Client: The target is a mannose-6-phosphate isomerase-like protein of the cupin superfamily, from Streptomyces, possibly a single domain of it.

Target sequence: MEPKEPIALDKAFASFSECWSPRIVAAVNDYDVRIAKFEGEHVWHAHENTDEFFLVLDGEVHLGLREPAGERTVVLTRGSVFTVPRGTYHKPSAPERAEVLLFEPAGTLSVGDRHEEVPAHVDVTTGRALT

Starting nanobody: DVQLQESGGGSVQAGGSLTLSCTASGLVSDILIMGWYRQAPGKERELIATILKDGRINYKDSVQGRFIITRDNTGDNTKSTVTLQMNRLKPEDTAVYYCNTRLIGYVEETWGQGTRVTVSS

Predicted complex (target, then binder):
């Protein structure tokens, strides 16, 4: 097994072009550190058993949330963090391109355990390797 | 390191069933995720089913209810086997099916060489 080296996130983002297609950049215990490019609309979905952490590295993310008190939108700009608790229906979107870091358990499906009809542009995956 | 060997592919008429098998050997106690992917000619490889060490399972929508993934844990033995029972097969299920795995603490995936499934009308 080769020694681990730091991953430069700018190089990692440069290695793929697909939006809504998360790439795994690190593993921490049984959790993934993922990066993804956001542009346009994801899908309304929920993760029954996992929380999802967002960190916006560049651009702006609009995060729709369906909570018991009603529907709202949280706007995340560069440097913002936010955790969507398990069971909460949410839809990420980005009016322009955004680069986002995600932290969540390995094996978490990109469209959740429950979701509306998945658009063709959304990658249904548990995370992809950079290569 | 982990090595993967797939088997069970073949040809079947629509409506039929096949069972794919993937045996992992080596550091099998460190396996976090095992899964099945498929690739039809001219298409990208797509996720079909995954099973995690803790037993959680994911399926692609179009196979939910038709495909069943199971894992035979032999308690830190030298081998671990994952099976994909594919029922009510459709011609659209025709593809090369690949087993893959990830180890705890690693981002790299290990892939099998693939096994072909052909479903005729």
């Amino acid at each position: 097994m080769e020694p681990k080296e730091p991953i430069a996130l700018d190089k990692a983002f440069a290695s793929f072009s697909e939006c809504w297609s998360p790439r795994i950049v690190a593993a921490v215990n049984d959790y993934d550190v993922r990066i993804a490019k956001f542009e346009g609309e994801h899908v309304w979905h929920a993760h029954e058993n996992t929380d999802e952490f967002f960190l916006v590295l560049d651009g702006e993310v609009h995060l729709g949330l369906r909570e018991p008190a009603g529907e709202r939108t949280v706007v995340l700009t560069r440097g913002s963090v936010f955790t969507v608790p398990r069971g909460t229906y949410h839809k990420p979107s980005a009016p322009e391109r955004a680069e986002v870091l995600l932290f969540e358990p390995a094996g978490t499906l990109s469209v959740g355990d429950r979701h509306e009809e998945v658009p063709a542009h959304v990658d249904v995956t548990t995370g992809r390797a950079l290569t | 390191d982990v090595q993967l060997q797939e088997s069970g592919g073949g040809s079947v008429q629509a409506g039929g069933s096949l069972t794919l098998s993937c045996t992992a050997s080596g550091l099998v106690s460190d396996i976090l995720i095992m899964g099945w992917y498929r690739q039809a000619p001219g298409k990208e490889r797509e996720l079909i089913a995954t099973i995690l060490k803790d037993g959680r399972i994911n399926y692609k929508d179009s196979v939910q209810g038709r495909f069943i993934i199971t894992r035979d844990n032999t308690g830190d033995n030298t081998k671990s086997t994952v099976t994909l029972q594919m029922n009510r097969l459709k011609p659209e299920d025709t593809a090369v099916y690949y087993c893959n795995t990830r180890l705890i603490g690693y981002v790299e995936e290990t892939w099998g060489q693939g096994t072909r499934v052909t479903v005729s009308s």

How does this binder sit?

Consultant: All structures and binding effects here are computed, and none has been tested experimentally. Numbering runs sequentially along each chain, without an antibody scheme.

In the binder's CDR3, Arg102 forms a salt bridge with target Asp32 and leans on Ile24. Binder Val107 lies against target Ile24, Ala26 and Ala27, and binder Tyr106 against Met1. From CDR1 and CDR2, Leu32, Ile33 and Leu52 cover the target loop at Ala106 and Gly107, while Asn58 hydrogen-bonds to that glycine's backbone and touches target Leu109. In the framework, Leu47 meets target Thr125 and Asp61 hydrogen-bonds to target His115.

Client: What happens with the binder mutations p.Arg56Thr, p.Asn58His and p.Tyr106Arg?

Consultant: This variant outperforms the start in silico and becomes the current lead. In CDR2, His58 keeps both of the asparagine's contacts, while Thr56 gives up arginine's faint ones with target Thr50, Pro105 and Ala106. Binder Arg106 only grazes target Ala27, where tyrosine rested on Met1. These contacts don't explain the gain.

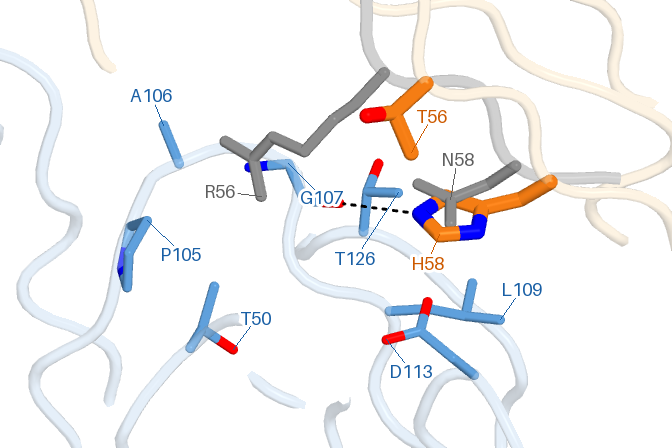
Binder p.Asn58His and p.Arg56Thr near target Ala106, Gly107 and Leu109, with old side chains gray, new ones orange and target residues blue. The close-ups each come from a single predicted structure, whose polar contacts are dashed; the text goes by what most predictions agree on, which may be fewer bonds.

Client: And p.Leu52Pro, p.Gly105Lys and p.Arg106Gly?

Consultant: Predicted binding is much weaker, and no reliable pose emerges. Binder Leu52 covered target Gly107, while the two CDR3 residues only brushed the area around target Ala27. Adding a proline and moving a glycine could distort both loops, but the effects can't be separated.

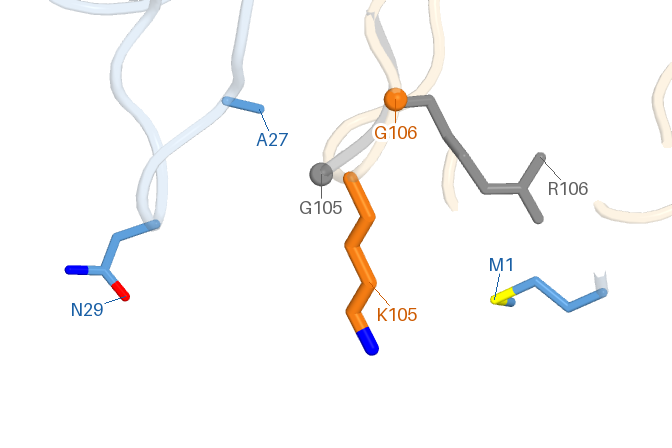
Binder p.Gly105Lys and p.Arg106Gly with target Met1, Ala27 and Asn29.

Client: What about p.Leu52Phe with p.Arg102Lys?

Consultant: The pair underperforms badly in silico, leaving the binder's placement uncertain. Phenylalanine may crowd target Gly107. Lysine keeps the positive charge, but may not reproduce arginine's hold on target Asp32 and Ile24.

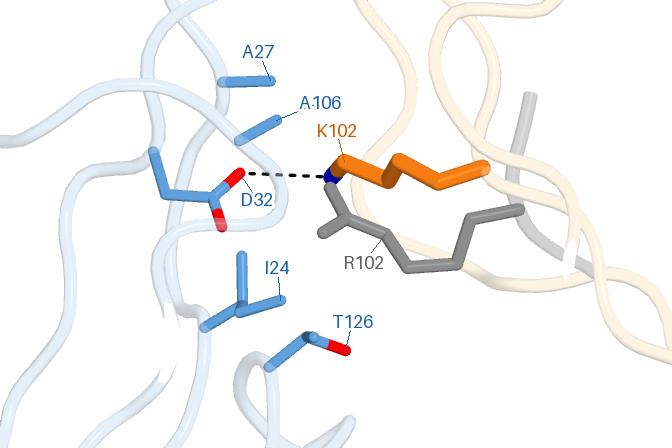
Binder p.Arg102Lys with target Ile24 and Asp32.

Client: How do p.Arg102Asn and p.Ile104Lys fare?

Consultant: They are expected to hurt a great deal, and the model settles on no dependable pose. Short, neutral asparagine cannot form the salt bridge to target Asp32. That is the likelier cause, since binder Ile104 had no stable contact to lose, though the lysine may contribute.

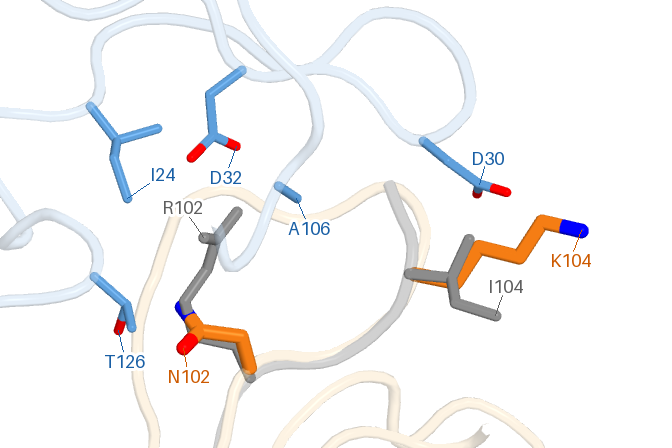
Binder p.Arg102Asn and p.Ile104Lys, overlaid on the earlier pose, with target Ile24, Asp30 and Asp32.

Client: What do p.Ile104Glu and p.Glu108Trp do in CDR3?

Consultant: Predicted binding is stronger, so both enter the current lead. Binder position 104 still has no lasting contact. Trp108 lightly touches target Glu2 and Ala129, where glutamate held nothing. Removing a negative charge near Glu2 may help, but the credit belongs to the pair.

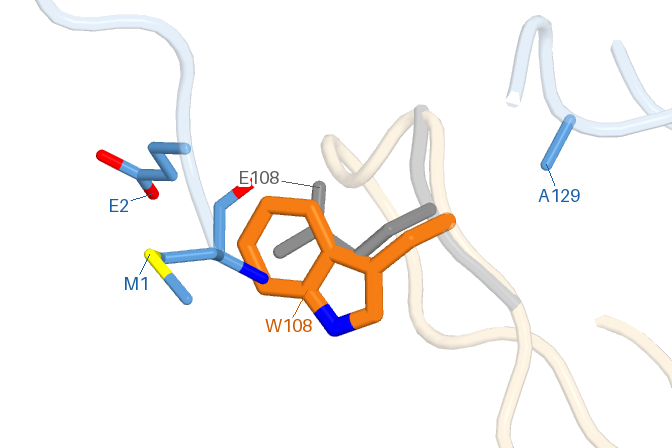
Binder p.Glu108Trp with target Met1, Glu2 and Ala129.

Client: And p.Arg102Lys by itself?

Consultant: It underperforms the current lead by a wide margin in silico. Arginine bridged to target Asp32 and lay against Ile24, whereas lysine yields no trustworthy pose. In these surroundings, charge alone appears insufficient.

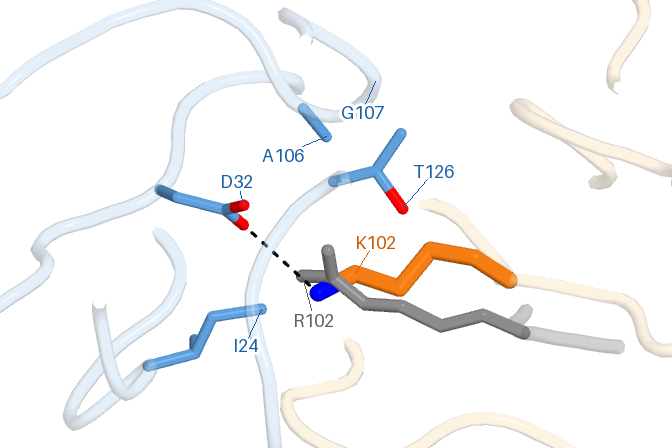
Binder p.Arg102Lys with target Ile24, Asp32 and Ala106.

Client: What about p.Ile33Tyr together with p.Arg102Lys?

Consultant: That combination is expected to help, and it becomes the current lead. In CDR1, Tyr33 lies against target Ala106 and Gly107, where isoleucine by now only skimmed Gly107 and Thr126. Binder Lys102 keeps the bridge to target Asp32 and exchanges Ile24 for Ala106.

The neighbors shift too. Binder Leu32 moves from target Ala106 to Asp30, binder Glu104 also reaches Asp30, and binder Gly105 gains a backbone-to-backbone hydrogen bond with target Asn29. Binder Leu52 loses its contact with target Gly107, and His58 its hydrogen bond there. Since lysine alone fares poorly, the tyrosine ring seems to support an arrangement that suits it.

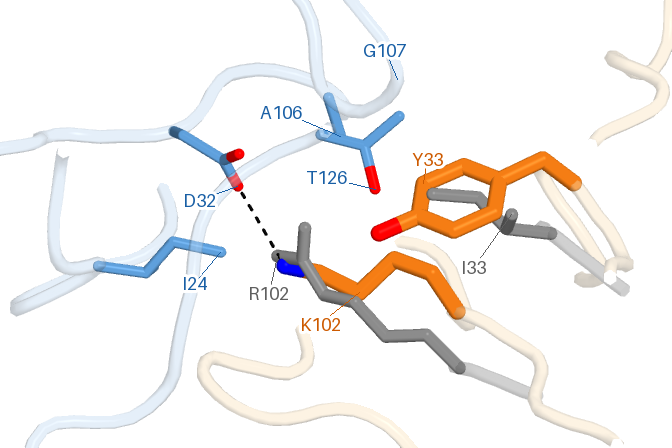
Binder p.Ile33Tyr and p.Arg102Lys with target Asp32, Ala106 and Gly107.

Client: How about p.Tyr33Asn and p.Gly105Gln?

Consultant: Predicted binding is far weaker, with no convincing pose. Asparagine lacks the ring that covered target Ala106 and Gly107. Glutamine may disfavor the backbone shape that lets binder Gly105 pair with target Asn29. Either could be responsible.

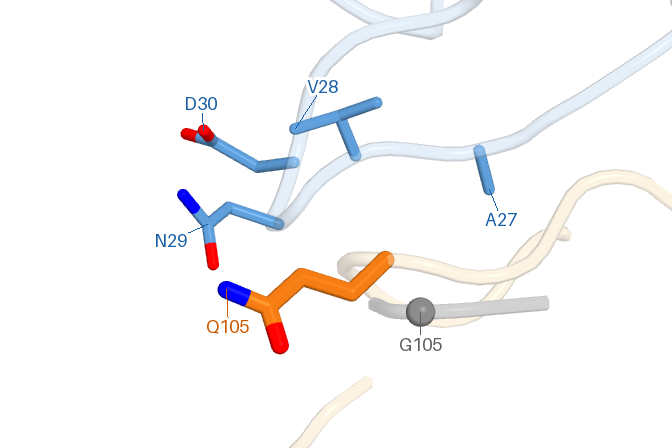
Binder p.Gly105Gln, overlaid on the earlier pose, with target Ala27, Asn29 and Asp30.

Client: And p.Leu32His with p.Lys102Tyr?

Consultant: In silico, this variant falls far short of the current lead, and its placement is unresolved. Tyrosine removes the positive partner of target Asp32, while histidine puts a polar ring where binder Leu32 met target Asp30. Both are plausible costs.

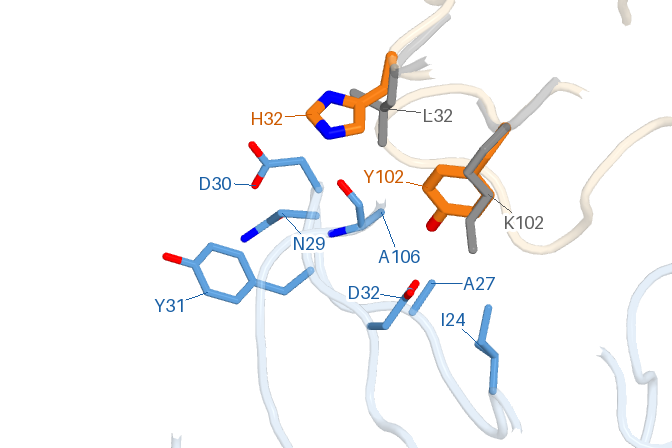
Binder p.Lys102Tyr and p.Leu32His, overlaid on the earlier pose, with target Asp30, Asp32 and Ala106.

Client: What about reverting two positions, with p.His58Asn and p.Trp108Glu?

Consultant: That is expected to hurt substantially. Binder position 58 touches target Leu109 either way, and binder Leu47 now joins it. In the current lead, however, Trp108 nestles among target Met1, Glu2, Pro3 and Ala129, hydrogen-bonding to the backbone of Ile24 and, through its own backbone, to Glu2. Glutamate holds none of this. Binder Arg106 and Val107 also lose target Glu2, and Lys102 loses target Ala106. The contacts point toward position 108.

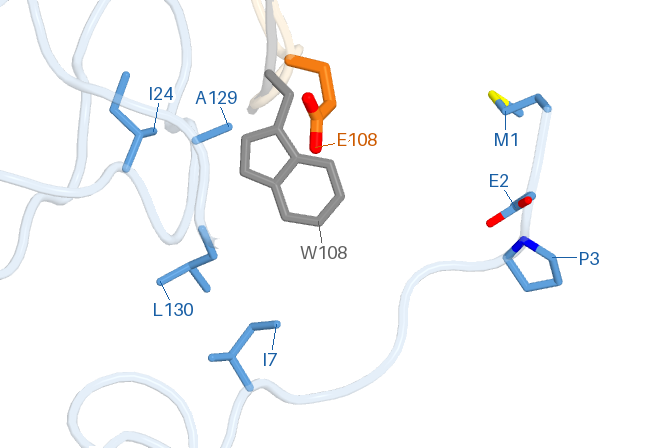
Binder p.Trp108Glu with target Met1, Glu2, Pro3, Ile24 and Ala129.

Client: And p.Trp108Leu alone?

Consultant: Predicted binding is much weaker. Leucine merely brushes target Ala129, and the binder also loses the contacts of Leu47 with target Thr125 and Val107 with target Pro3. Hydrophobicity seems insufficient here, as leucine has neither tryptophan's broad ring nor its hydrogen-bond donor.

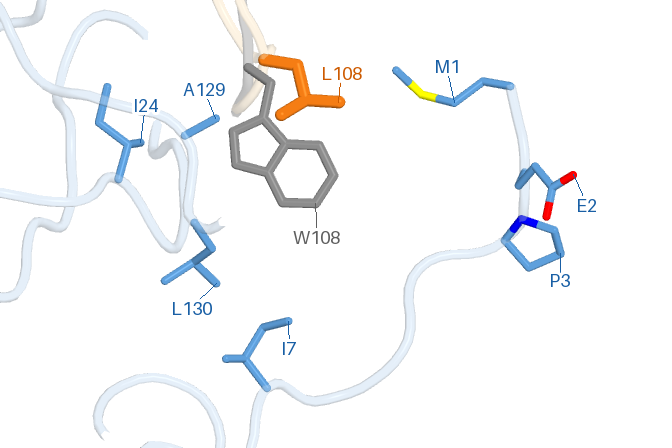
Binder p.Trp108Leu with target Glu2, Pro3, Ile24 and Ala129.

Client: What does p.Glu104Phe do?

Consultant: It outperforms the current lead in silico and takes its place. Both side chains lie against target Asn29 and Asp30, so the partners are unchanged. Phenylalanine probably offers a better packing surface while removing a negative charge beside Asp30.

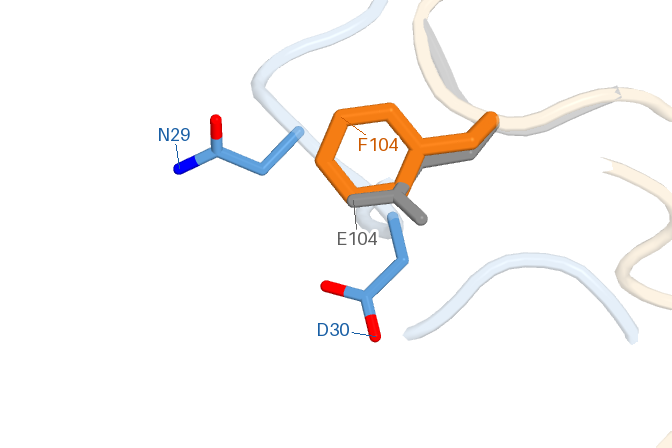
Binder p.Glu104Phe with target Asn29 and Asp30.

Client: How do p.Lys102Ser and p.Phe104Ile compare?

Consultant: They underperform heavily in silico, and the binder adopts a different pose. Ser102 only grazes target His115 and Val118, and Ile104 finds no stable partner. Losing the salt bridge to target Asp32 and the ring against Asn29 and Asp30 together may release CDR3 from its site.

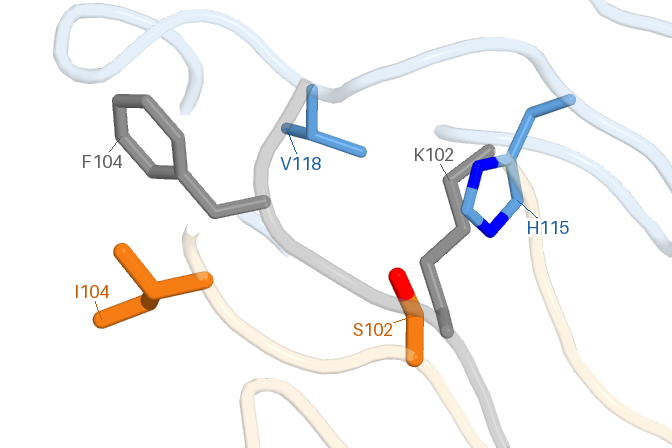
Binder p.Lys102Ser and p.Phe104Ile, with the old binder overlaid on the new pose, near target His115 and Val118.

Client: And p.Tyr33Arg, p.Phe104Trp and p.Gly105Asn?

Consultant: The trio is expected to hurt greatly, and no pose is credible. It puts a charge where tyrosine covered target Ala106 and Gly107, enlarges the ring at target Asn29 and Asp30, and replaces the glycine bonded to Asn29. None can be singled out.

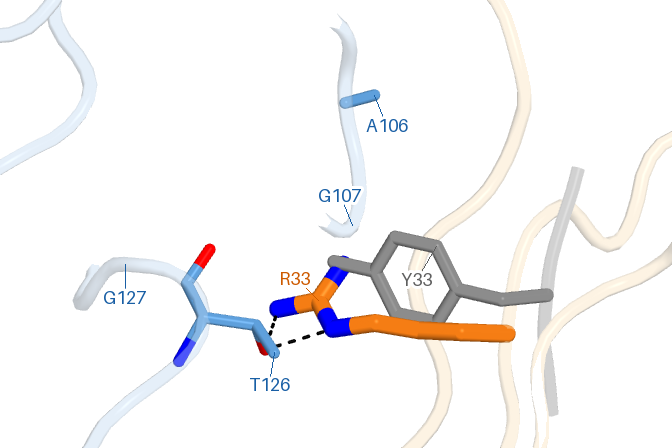
Binder p.Tyr33Arg with target Ala106, Gly107 and Thr126.

Client: What about p.Leu32Phe, p.Tyr33Ser and p.Gly105Ala?

Consultant: Predicted binding is far weaker, without a well-defined pose. The variant adds bulk beside target Asp30, strips the ring from target Ala106 and Gly107, and restricts the backbone facing target Asn29. Any of these might account for it.

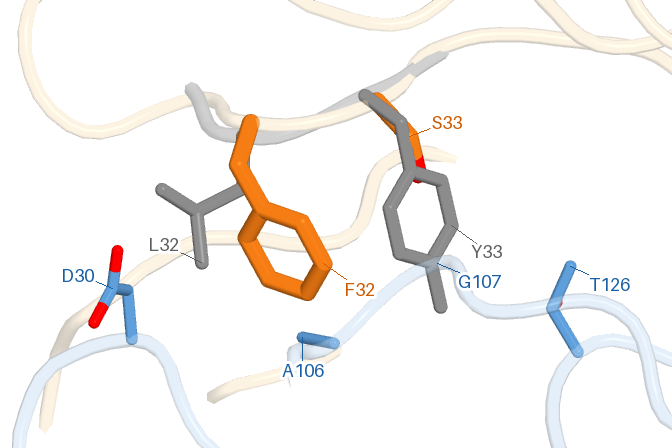
Binder p.Leu32Phe and p.Tyr33Ser, overlaid on the earlier pose, with target Asp30, Ala106 and Gly107.

Client: How does the reversion p.Lys102Arg fare?

Consultant: It underperforms markedly in silico. Arginine keeps the bridge to target Asp32 but leans on Ile24 instead of Ala106. Binder Tyr33 trades target Ala106 for Thr126, and binder Asp61 regains its bond to target His115. Meanwhile, binder Leu32 loses target Asp30 and Gly105 loses its bond to target Asn29. The preferred basic residue apparently depends on its neighbors: arginine alongside Ile33, lysine alongside Tyr33.

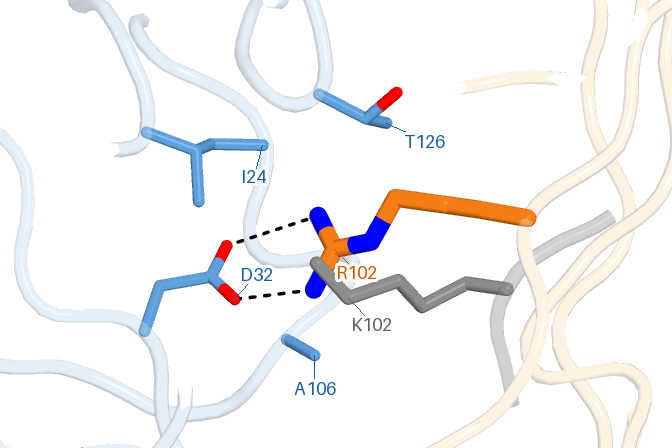
Binder p.Lys102Arg with target Ile24, Asp32 and Ala106.

Client: And p.Phe104Tyr?

Consultant: Predicted binding is about the same, so the current lead keeps phenylalanine. Tyrosine preserves the packing against target Asn29 and Asp30 and adds a hydrogen bond to Asn29, while binder Trp108 picks up target Leu130. The new bond may only repay the cost of taking the hydroxyl out of water.

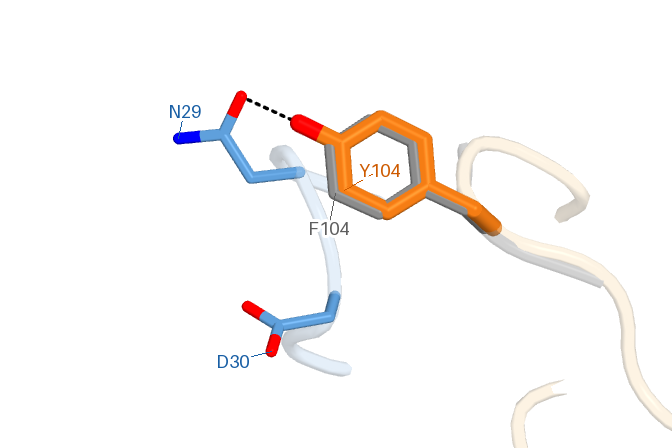
Binder p.Phe104Tyr with target Asn29 and Asp30.

Client: What about p.Leu32Phe alone?

Consultant: It is expected to hurt severely, and the model gives no reliable placement. Binder Leu32 rested against target Asp30, and a larger, rigid ring may not fit there.

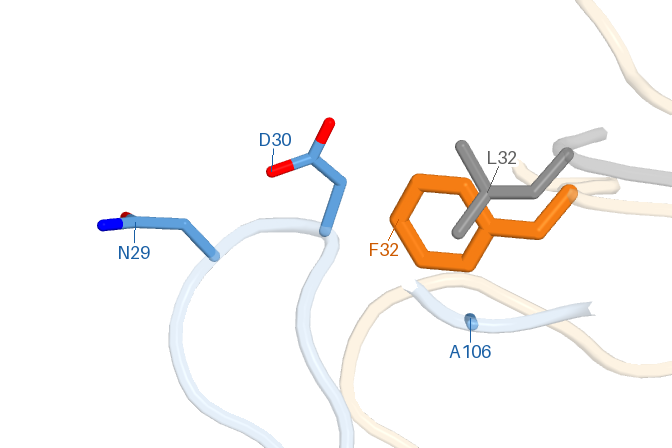
Binder p.Leu32Phe with target Asn29, Asp30 and Ala106.

Client: Which design comes out best overall?

Consultant: The lead that gained Phe104, with a confidently modeled interface and far stronger predicted binding than the start. Relative to the start, it carries p.Ile33Tyr, p.Arg56Thr, p.Asn58His, p.Arg102Lys, p.Ile104Phe, p.Tyr106Arg and p.Glu108Trp.

Final sequence: DVQLQESGGGSVQAGGSLTLSCTASGLVSDILYMGWYRQAPGKERELIATILKDGTIHYKDSVQGRFIITRDNTGDNTKSTVTLQMNRLKPEDTAVYYCNTKLFGRVWETWGQGTRVTVSS

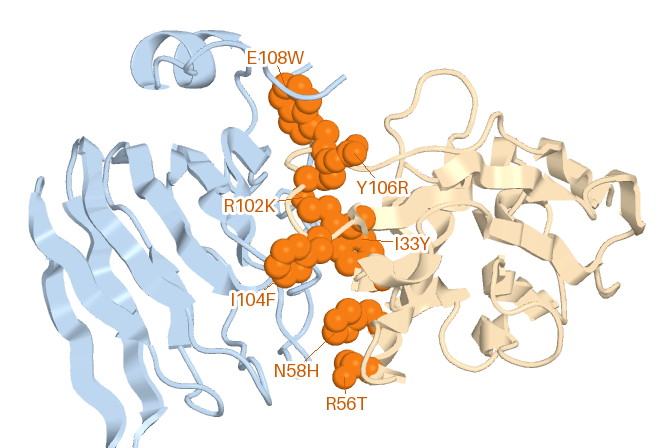
The whole final complex, with the target pale blue, the binder pale orange and side chains that differ from the start as orange spheres.

Client: So what does this target want from a binder?

Consultant: The predictions favor a positive charge at binder position 102 facing target Asp32, best as lysine paired with Tyr33 over target Ala106 and Gly107. They favor tryptophan at 108, against the target's N-terminus and Ala129, and phenylalanine or tyrosine at 104, against target Asn29 and Asp30. Leucine suits position 32. Glycine at 105 looks worth keeping for its backbone bond, though it was never changed alone.

Binder Val107 adds packing against target Pro3 and Ile24 to Ala26, while Leu52 and His58 meet target Gly107 and Leu109. Framework Tyr37, Arg45 and Leu47 hold the target's C-terminal stretch.

The predictions disfavor leucine at binder position 108, phenylalanine at 32, and swapping lysine and arginine at 102 without the matching residue at 33. Every variant with a neutral residue at 102 or without the established Tyr33 also fares poorly, although each carries other mutations.